# Refining a minibinder against a DUF1090 protein

Our target is a DUF1090 domain-containing protein from Vibrio anguillarum: MNCSGFSGCERKYCEIEQQIESAQLANNQKKIEGLKVALAEAKSNCSDTKLKQDLADEIKETKDKIAEYNLYLQEAKRSGKDNKVRKYQNKIQEEERKLESLLQELSELG

Our starting minibinder is: DSSEEIAAAMMEIIQSLMRKPNVNPSDKIRAIRKFERVVKERGVSPEEADRLRSQFIDILDILEDN

Predicted structure:
Amino acid sequence: MNCSGFSGCERKYCEIEQQIESAQLANNQKKIEGLKVALAEAKSNCSDTKLKQDLADEIKETKDKIAEYNLYLQEAKRSGKDNKVRKYQNKIQEEERKLESLLQELSELG
Amino acid sequence: DSSEEIAAAMMEIIQSLMRKPNVNPSDKIRAIRKFERVVKERGVSPEEADRLRSQFIDILDILEDN
């Protein structure tokens, strides 16, 4: 079962259903029962509004990390600490890639 | 002595952060802004301000992700 075509809550359901299929193939009846309970709880508790809010919070935190590292980068440049300049430039680039991914996820939730 | 006052303010800011259950990036940004105001108000030599600022940033970097 391929869950890459789903997003948000529906991807979560798909991923639990994959685990049920695996447990069925292994004939693990206790795991099947536990996973069916988990699926029912996910369906009753998952909300696309909640997922959007969590994503917005993560985006804000990522933007704040970029701002923090930019302050550290300015200080490292001022003090001539070339190894720290490279460190913070790399950290900023990593967070910028994460931010792009989070913004893409948010747009997919629509 | 202005540099001693700045160092004391630095330690108070750090202690305030350590009392928080979570220290997030926005807390560290606010701490940097507060420290910059203290340095500006006290009027120390550029070399001493640079030393204290670098020390402050190093401490904040160690506190990350806890």

Every structure and outcome here comes from computer prediction, and none from measurement.

## Step 1: Arg29 and Ile58

If we give the binder arginine in place of Ile29 and isoleucine in place of Asp58, the target is predicted to find it a far looser partner. Ile29, on our second helix, rests against target Asp64, Ala67, Glu68 and Leu71. Asp58, on our third, forms a salt bridge, a pairing of opposite charges, with target Lys84. The variant cannot be placed reliably, and either substitution could be responsible.

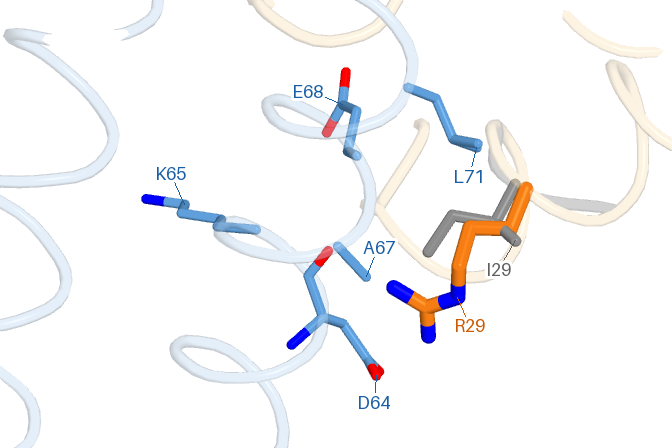
Arginine (orange) in place of Ile29 (gray) is overlaid on the earlier pose, near target Asp64, Ala67, Glu68 and Leu71 (blue). In every panel, a dashed line is a polar contact in that particular model; the text goes by what most predictions agree on, which may be fewer bonds.

## Step 2: Arg28

Given arginine in place of Lys28, the model expects much weaker binding than at the start. Our Lys28, on the second helix, lies against target Glu68 and pairs with its charge. Arginine is positive too, yet no dependable complex emerges, which the contacts don't explain.

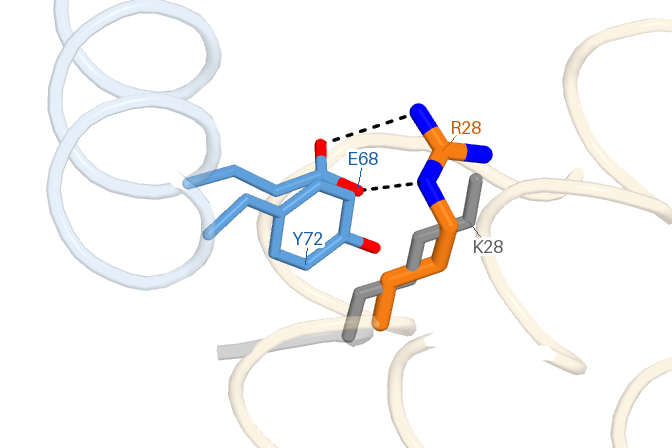
Arginine in place of Lys28 appears with target Glu68 and Tyr72.

## Step 3: Asn60

The binder bearing asparagine in place of Leu60 is predicted to engage far less tightly than the starting design. Leu60, on the third helix, only grazes target Tyr72, yet without it the binding mode becomes uncertain. Perhaps polar asparagine, a poor helix former, unsettles that helix.

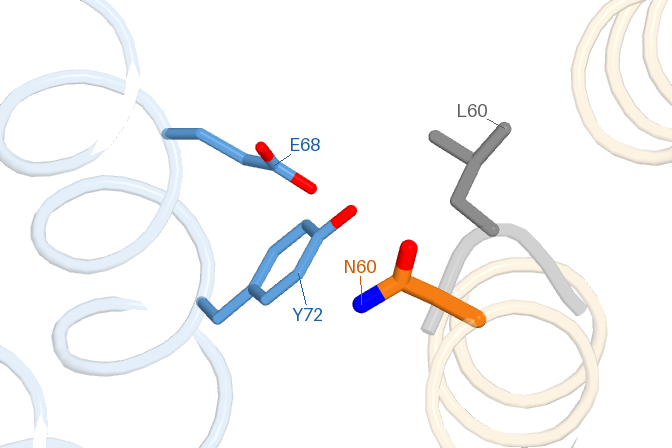
Asparagine in place of Leu60 is overlaid on the earlier pose, near target Glu68 and Tyr72.

## Step 4: Gln25 and Met57

With glutamine in place of Pro25 and methionine in place of Ile57, we expect much looser binding. Pro25, on our second helix, nestles against target Glu61, Asp64 and Lys65, while Ile57, on our third, meets target Tyr72 and Glu75. No convincing arrangement remains. More flexible side chains may fit poorly, but we can't separate their effects.

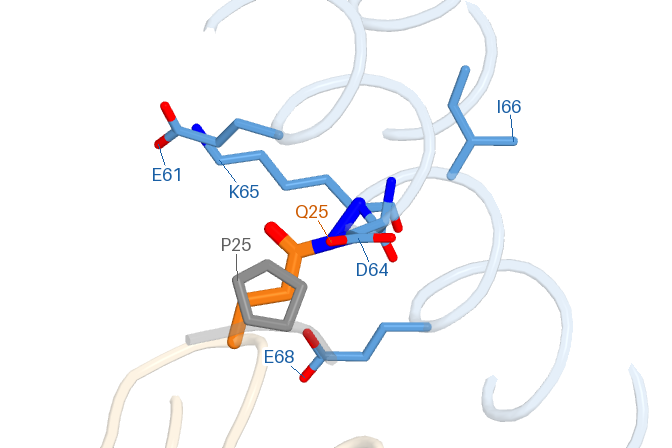
Glutamine in place of Pro25 appears with target Glu61, Asp64 and Lys65.

## Step 5: Pro28

If we put proline in place of Lys28, the target is predicted to find a far looser partner, with no settled position. Proline cannot make lysine's salt bridge to target Glu68 and, lacking a backbone amide hydrogen, may also distort our helix.

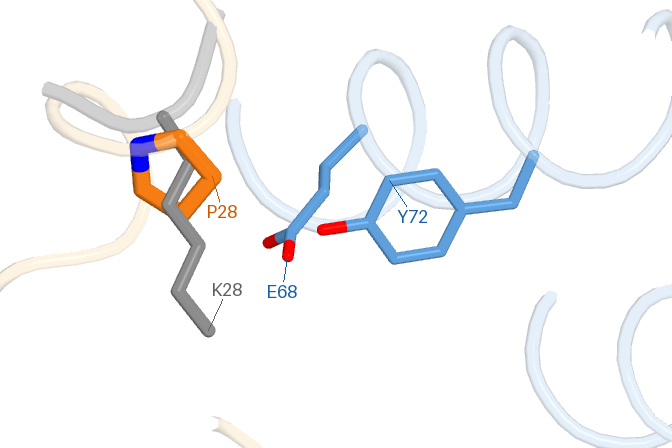
Proline in place of Lys28 appears with target Glu68 and Tyr72.

## Step 6: Trp50

Given tryptophan in place of Asp50, the model expects sharply diminished binding. Asp50, on our third helix, touches target Arg78 and holds it through a salt bridge and a backbone hydrogen bond. A bulky neutral ring probably suits that spot poorly, and the variant has no trustworthy placement.

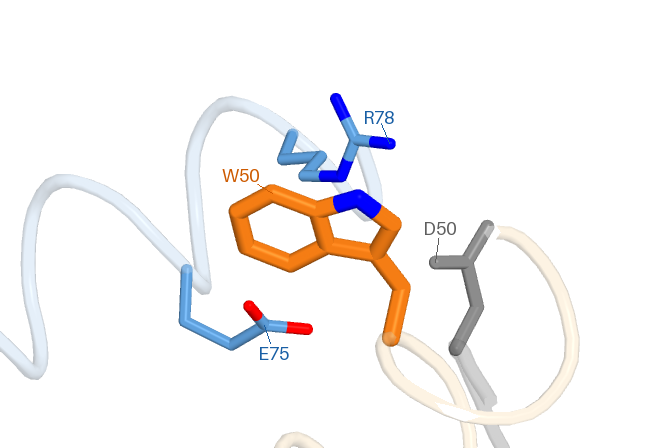
Tryptophan in place of Asp50 appears with target Glu75 and Arg78.

## Step 7: Glu61

The binder bearing glutamate in place of Asp61 is predicted to engage about as tightly as the starting design, which we keep. This third-helix acid still touches and hydrogen bonds to target Tyr88, while its salt bridge moves from target Lys87 to Lys84. That looks like an even trade.

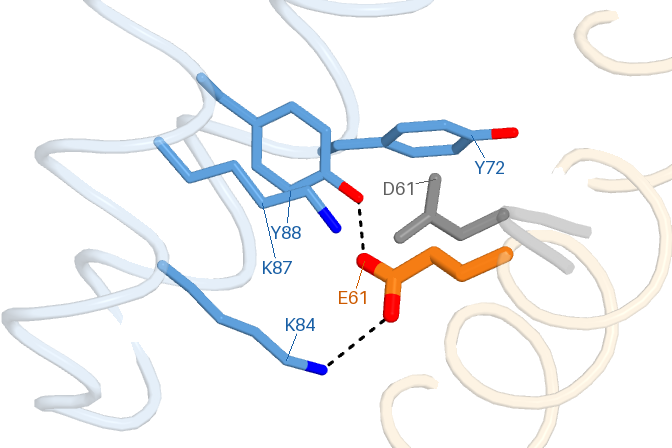
Glutamate in place of Asp61 appears with target Lys84, Lys87 and Tyr88.

## Step 8: Tyr25

With tyrosine in place of Pro25, this binder is expected to bind far less tightly. Proline's fit against target Glu61, Asp64 and Lys65 gives way to an uncertain complex. The ring may be too large, or our helix may need proline's rigidity.

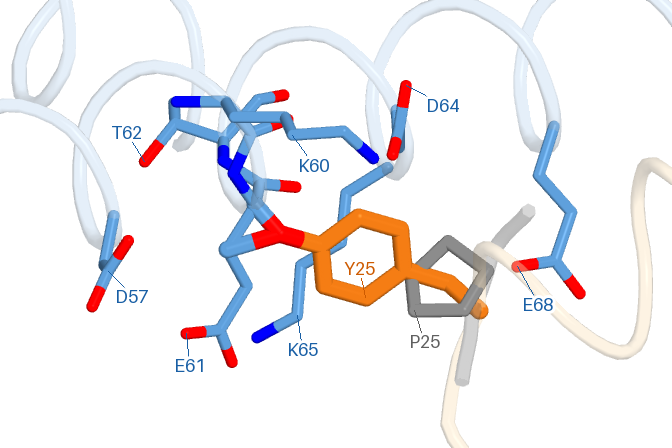
Tyrosine in place of Pro25 appears with target Glu61, Asp64 and Lys65.

## Step 9: Tyr53

If we put tyrosine in place of Arg53, the target is predicted to find a tighter partner. Arg53, on our third helix, holds a positive charge near target Arg78. Neutral tyrosine leans on target Glu75 instead, plausibly swapping repulsion for useful contact.

Elsewhere, our Arg33 reaches target Leu71, and our Asp61 and Asp65 gain salt bridges to target Lys84 and Lys87 respectively, though Asp61 loses its packing against target Tyr88. This becomes the best design so far.

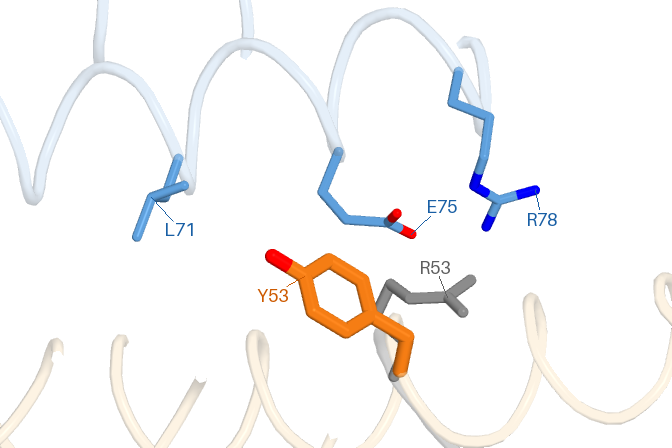
Tyrosine in place of Arg53 appears with target Leu71, Glu75 and Arg78.

## Step 10: Val57

Given valine in place of Ile57, the model expects much weaker binding than for the best design so far. Both side chains touch target Tyr72 and Glu75, so the partners alone don't explain it. Valine is one carbon smaller and may fill the space less snugly.

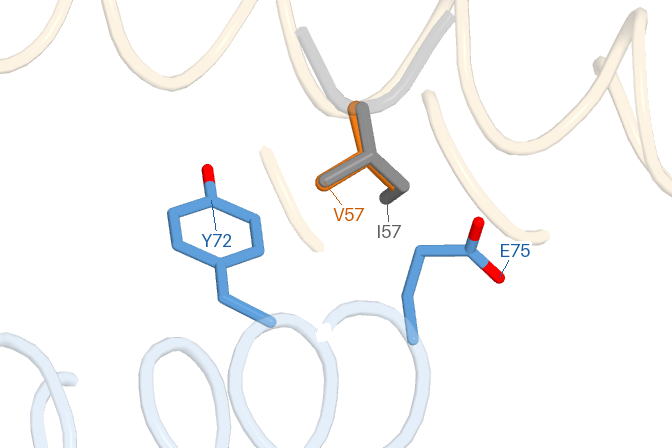
Valine in place of Ile57 appears with target Tyr72 and Glu75.

## Step 11: Tyr29 and Phe53

The binder bearing tyrosine in place of Ile29 and phenylalanine in place of Tyr53 is predicted to engage far less tightly. Beforehand, Ile29 meets target Ala67 and Glu68, and Tyr53 meets target Glu75. Afterwards, the placement is unreliable. Crowding at 29, the missing hydroxyl at 53, or both could be responsible.

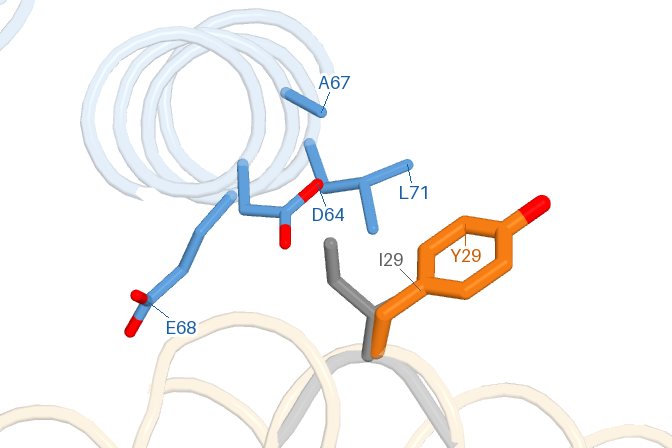
Tyrosine in place of Ile29 is overlaid on the earlier pose, near target Ala67 and Glu68.

## Step 12: Met25 and Tyr60

With methionine in place of Pro25 and tyrosine in place of Leu60, predicted binding falls steeply. Our proline sits against target Asp64 and Lys65, and our leucine brushes target Tyr72. Both replacements are bulkier, but without a credible complex we can't single out either.

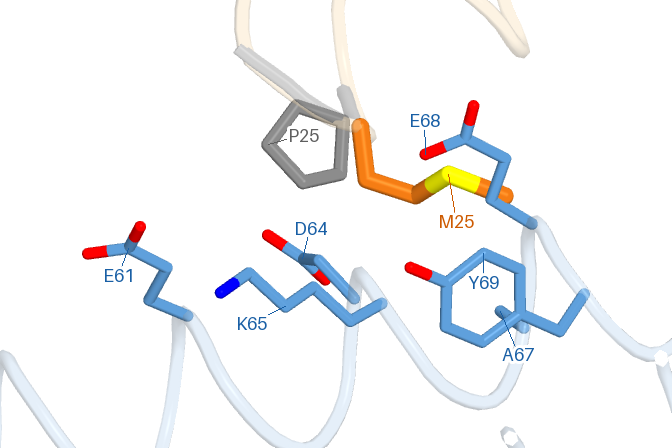
Methionine in place of Pro25 is overlaid on the earlier pose, near target Asp64 and Lys65.

## Step 13: Glu58

If we put glutamate in place of Asp58, the target is predicted to find a much looser partner. In the best design so far, our Asp58 pairs with target Lys81. Glutamate keeps the charge but yields no clear binding mode, suggesting that length matters here.

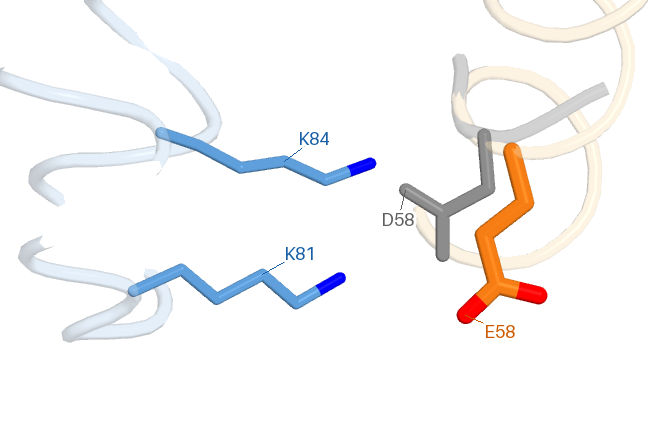
Glutamate in place of Asp58 is overlaid on the earlier pose, near target Lys81 and Lys84.

## Step 14: Trp25 and Tyr61

Given tryptophan in place of Pro25 and tyrosine in place of Asp61, the model expects greatly diminished binding and cannot position the binder securely. Pro25 normally meets target Asp64 and Lys65, while Asp61 bridges target Lys84 and Lys87 and hydrogen bonds to target Tyr88. Added bulk and lost charge are both plausible causes.

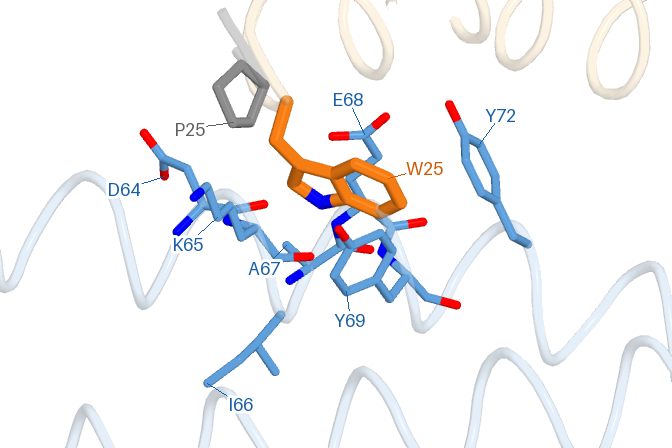
Tryptophan in place of Pro25 is overlaid on the earlier pose, near target Asp64 and Lys65.

## Step 15: Leu61

The binder bearing leucine in place of Asp61 is predicted to engage less tightly. Leucine lies against target Tyr72 and Tyr88, but gives up both salt bridges and the hydrogen bond. Our Glu64 also loses hold of target Tyr69. Hydrophobic contact apparently doesn't repay those polar losses.

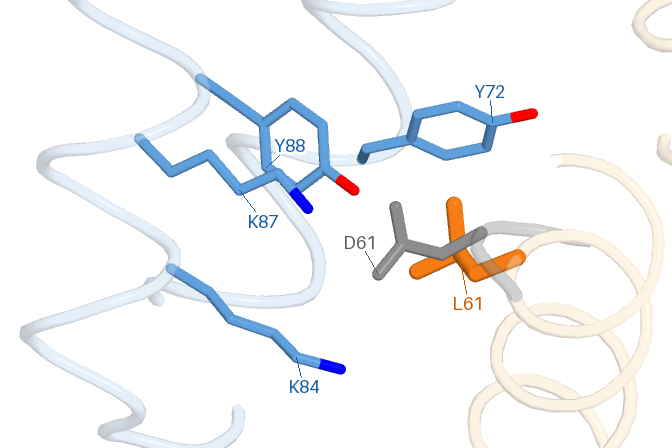
Leucine in place of Asp61 appears with target Tyr72, Lys84, Lys87 and Tyr88.

## Step 16: Met60 and Pro65

With methionine in place of Leu60 and proline in place of Asp65, this binder is expected to bind more tightly. Where leucine skims target Tyr72, methionine settles against it and adds a backbone hydrogen bond. Proline, in our terminal loop, gives up the salt bridge to target Lys87 and finds no lasting partner.

Our Ser54 gains packing against target Glu75, and our Asp61 against target Tyr72 and Tyr88, while losing its bridge to target Lys84. Flexible methionine may suit the aromatic ring, but the credit belongs to the pair. We carry both forward.

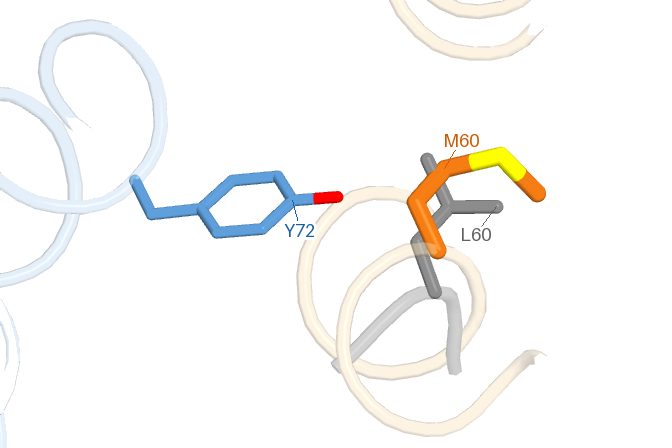
Methionine in place of Leu60 appears with target Tyr72.

## Step 17: Arg24

If we put arginine in place of Asn24, the target is predicted to find a tighter partner. Asparagine, in the loop before our second helix, makes no persistent contact, and arginine only just reaches target Glu61. Attraction to that acidic region may help.

The gain could also be indirect: our Arg33 regains target Leu71, and our Asp61 takes target Lys84 over from our Asp58, although the new Ser54 packing and Met60 hydrogen bond disappear. We keep this substitution.

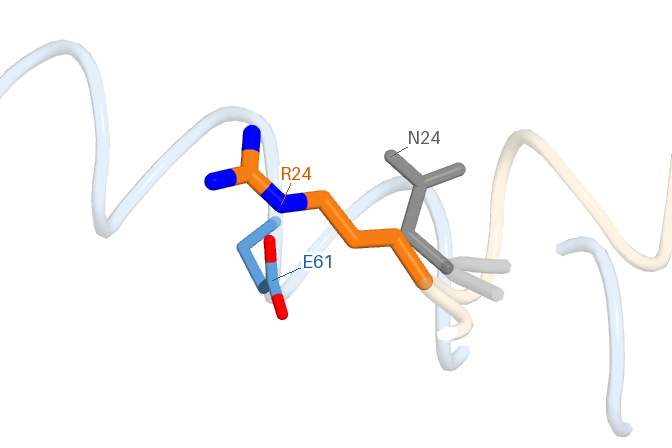
Arginine in place of Asn24 appears with target Glu61.

## Step 18: Ser50 and Glu61

Given serine in place of Asp50 and glutamate in place of Asp61, the model expects essentially unaltered binding, and we adopt neither. Serine scarcely reaches target Arg78, where aspartate rests. Glutamate keeps the bridge to target Lys84 and touches target Tyr72, but loses the bridge to target Lys87 and the hydrogen bond to target Tyr88. New salt bridges, from our Arg24 to target Glu61 and our Asp58 to target Lys84, may compensate.

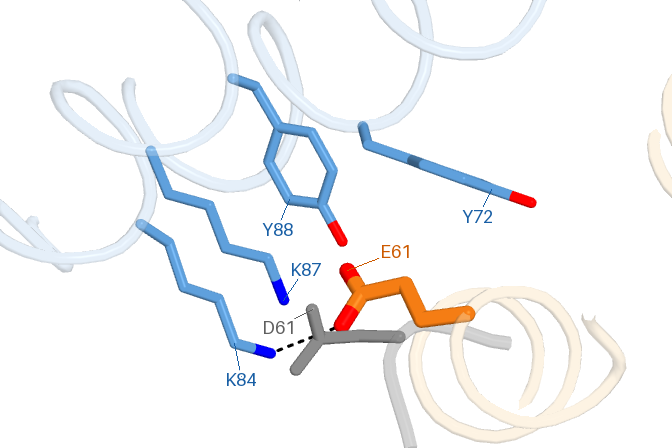
Glutamate in place of Asp61 appears with target Tyr72, Lys84, Lys87 and Tyr88.

## Step 19: Arg28 and Glu61

The binder bearing arginine in place of Lys28 and glutamate in place of Asp61 is predicted to engage about as tightly as the best design so far, so neither is kept. Arginine preserves the salt bridge to target Glu68. Glutamate again holds target Lys84 and gains target Tyr72, losing the polar links to target Lys87 and Tyr88. Remember how costly this arginine is in step 2: its effect seems to depend on the surrounding sequence.

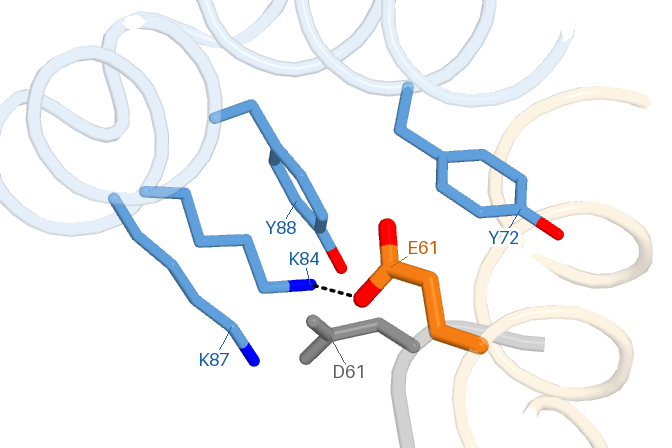
Glutamate in place of Asp61 is drawn beside target Tyr72, Lys84, Lys87 and Tyr88.

## The final design

Our best design overall comes from step 17 and carries Arg24, Tyr53, Met60 and Pro65. It is predicted to bind far better than the start, with a confidently modelled interface.

Its sequence is: DSSEEIAAAMMEIIQSLMRKPNVRPSDKIRAIRKFERVVKERGVSPEEADRLYSQFIDIMDILEPN

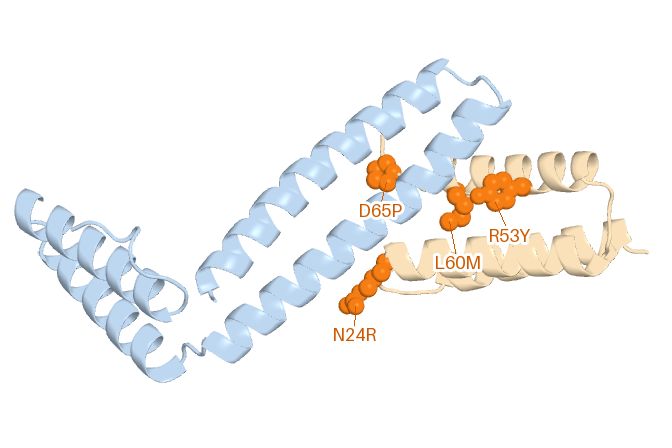
The final complex shows the target in pale blue and the binder in pale orange, with side chains changed from the start as orange spheres.

## What this target wants from a binder

So what do the predictions favor? Along the binder's second helix, they favor compact Pro25 against target Glu61, Asp64 and Lys65, a positive charge at 28 for target Glu68, and aliphatic Ile29 and Ile32 along the stretch from target Asp64 to Tyr72. Lysine is the safer choice at 28, and arginine helps just before the helix, at 24.

Along the third helix, they favor tyrosine at 53 against target Glu75, with isoleucine at 57 and methionine at 60 against target Tyr72, although that methionine is tested only alongside Pro65. The target's basic residues are met by acids: Asp50 for target Arg78, Asp58 for target Lys81, and either aspartate or glutamate at 61 for the patch formed by target Lys84, Lys87 and Tyr88.

The predictions argue against larger residues at binder position 25, proline at 28, tryptophan at 50, arginine at 53, asparagine at 60 and removing the acid at 61. And treat conservative substitutions with care: one carbon fewer at 57, or one more at 58, is enough for a large loss in predicted binding.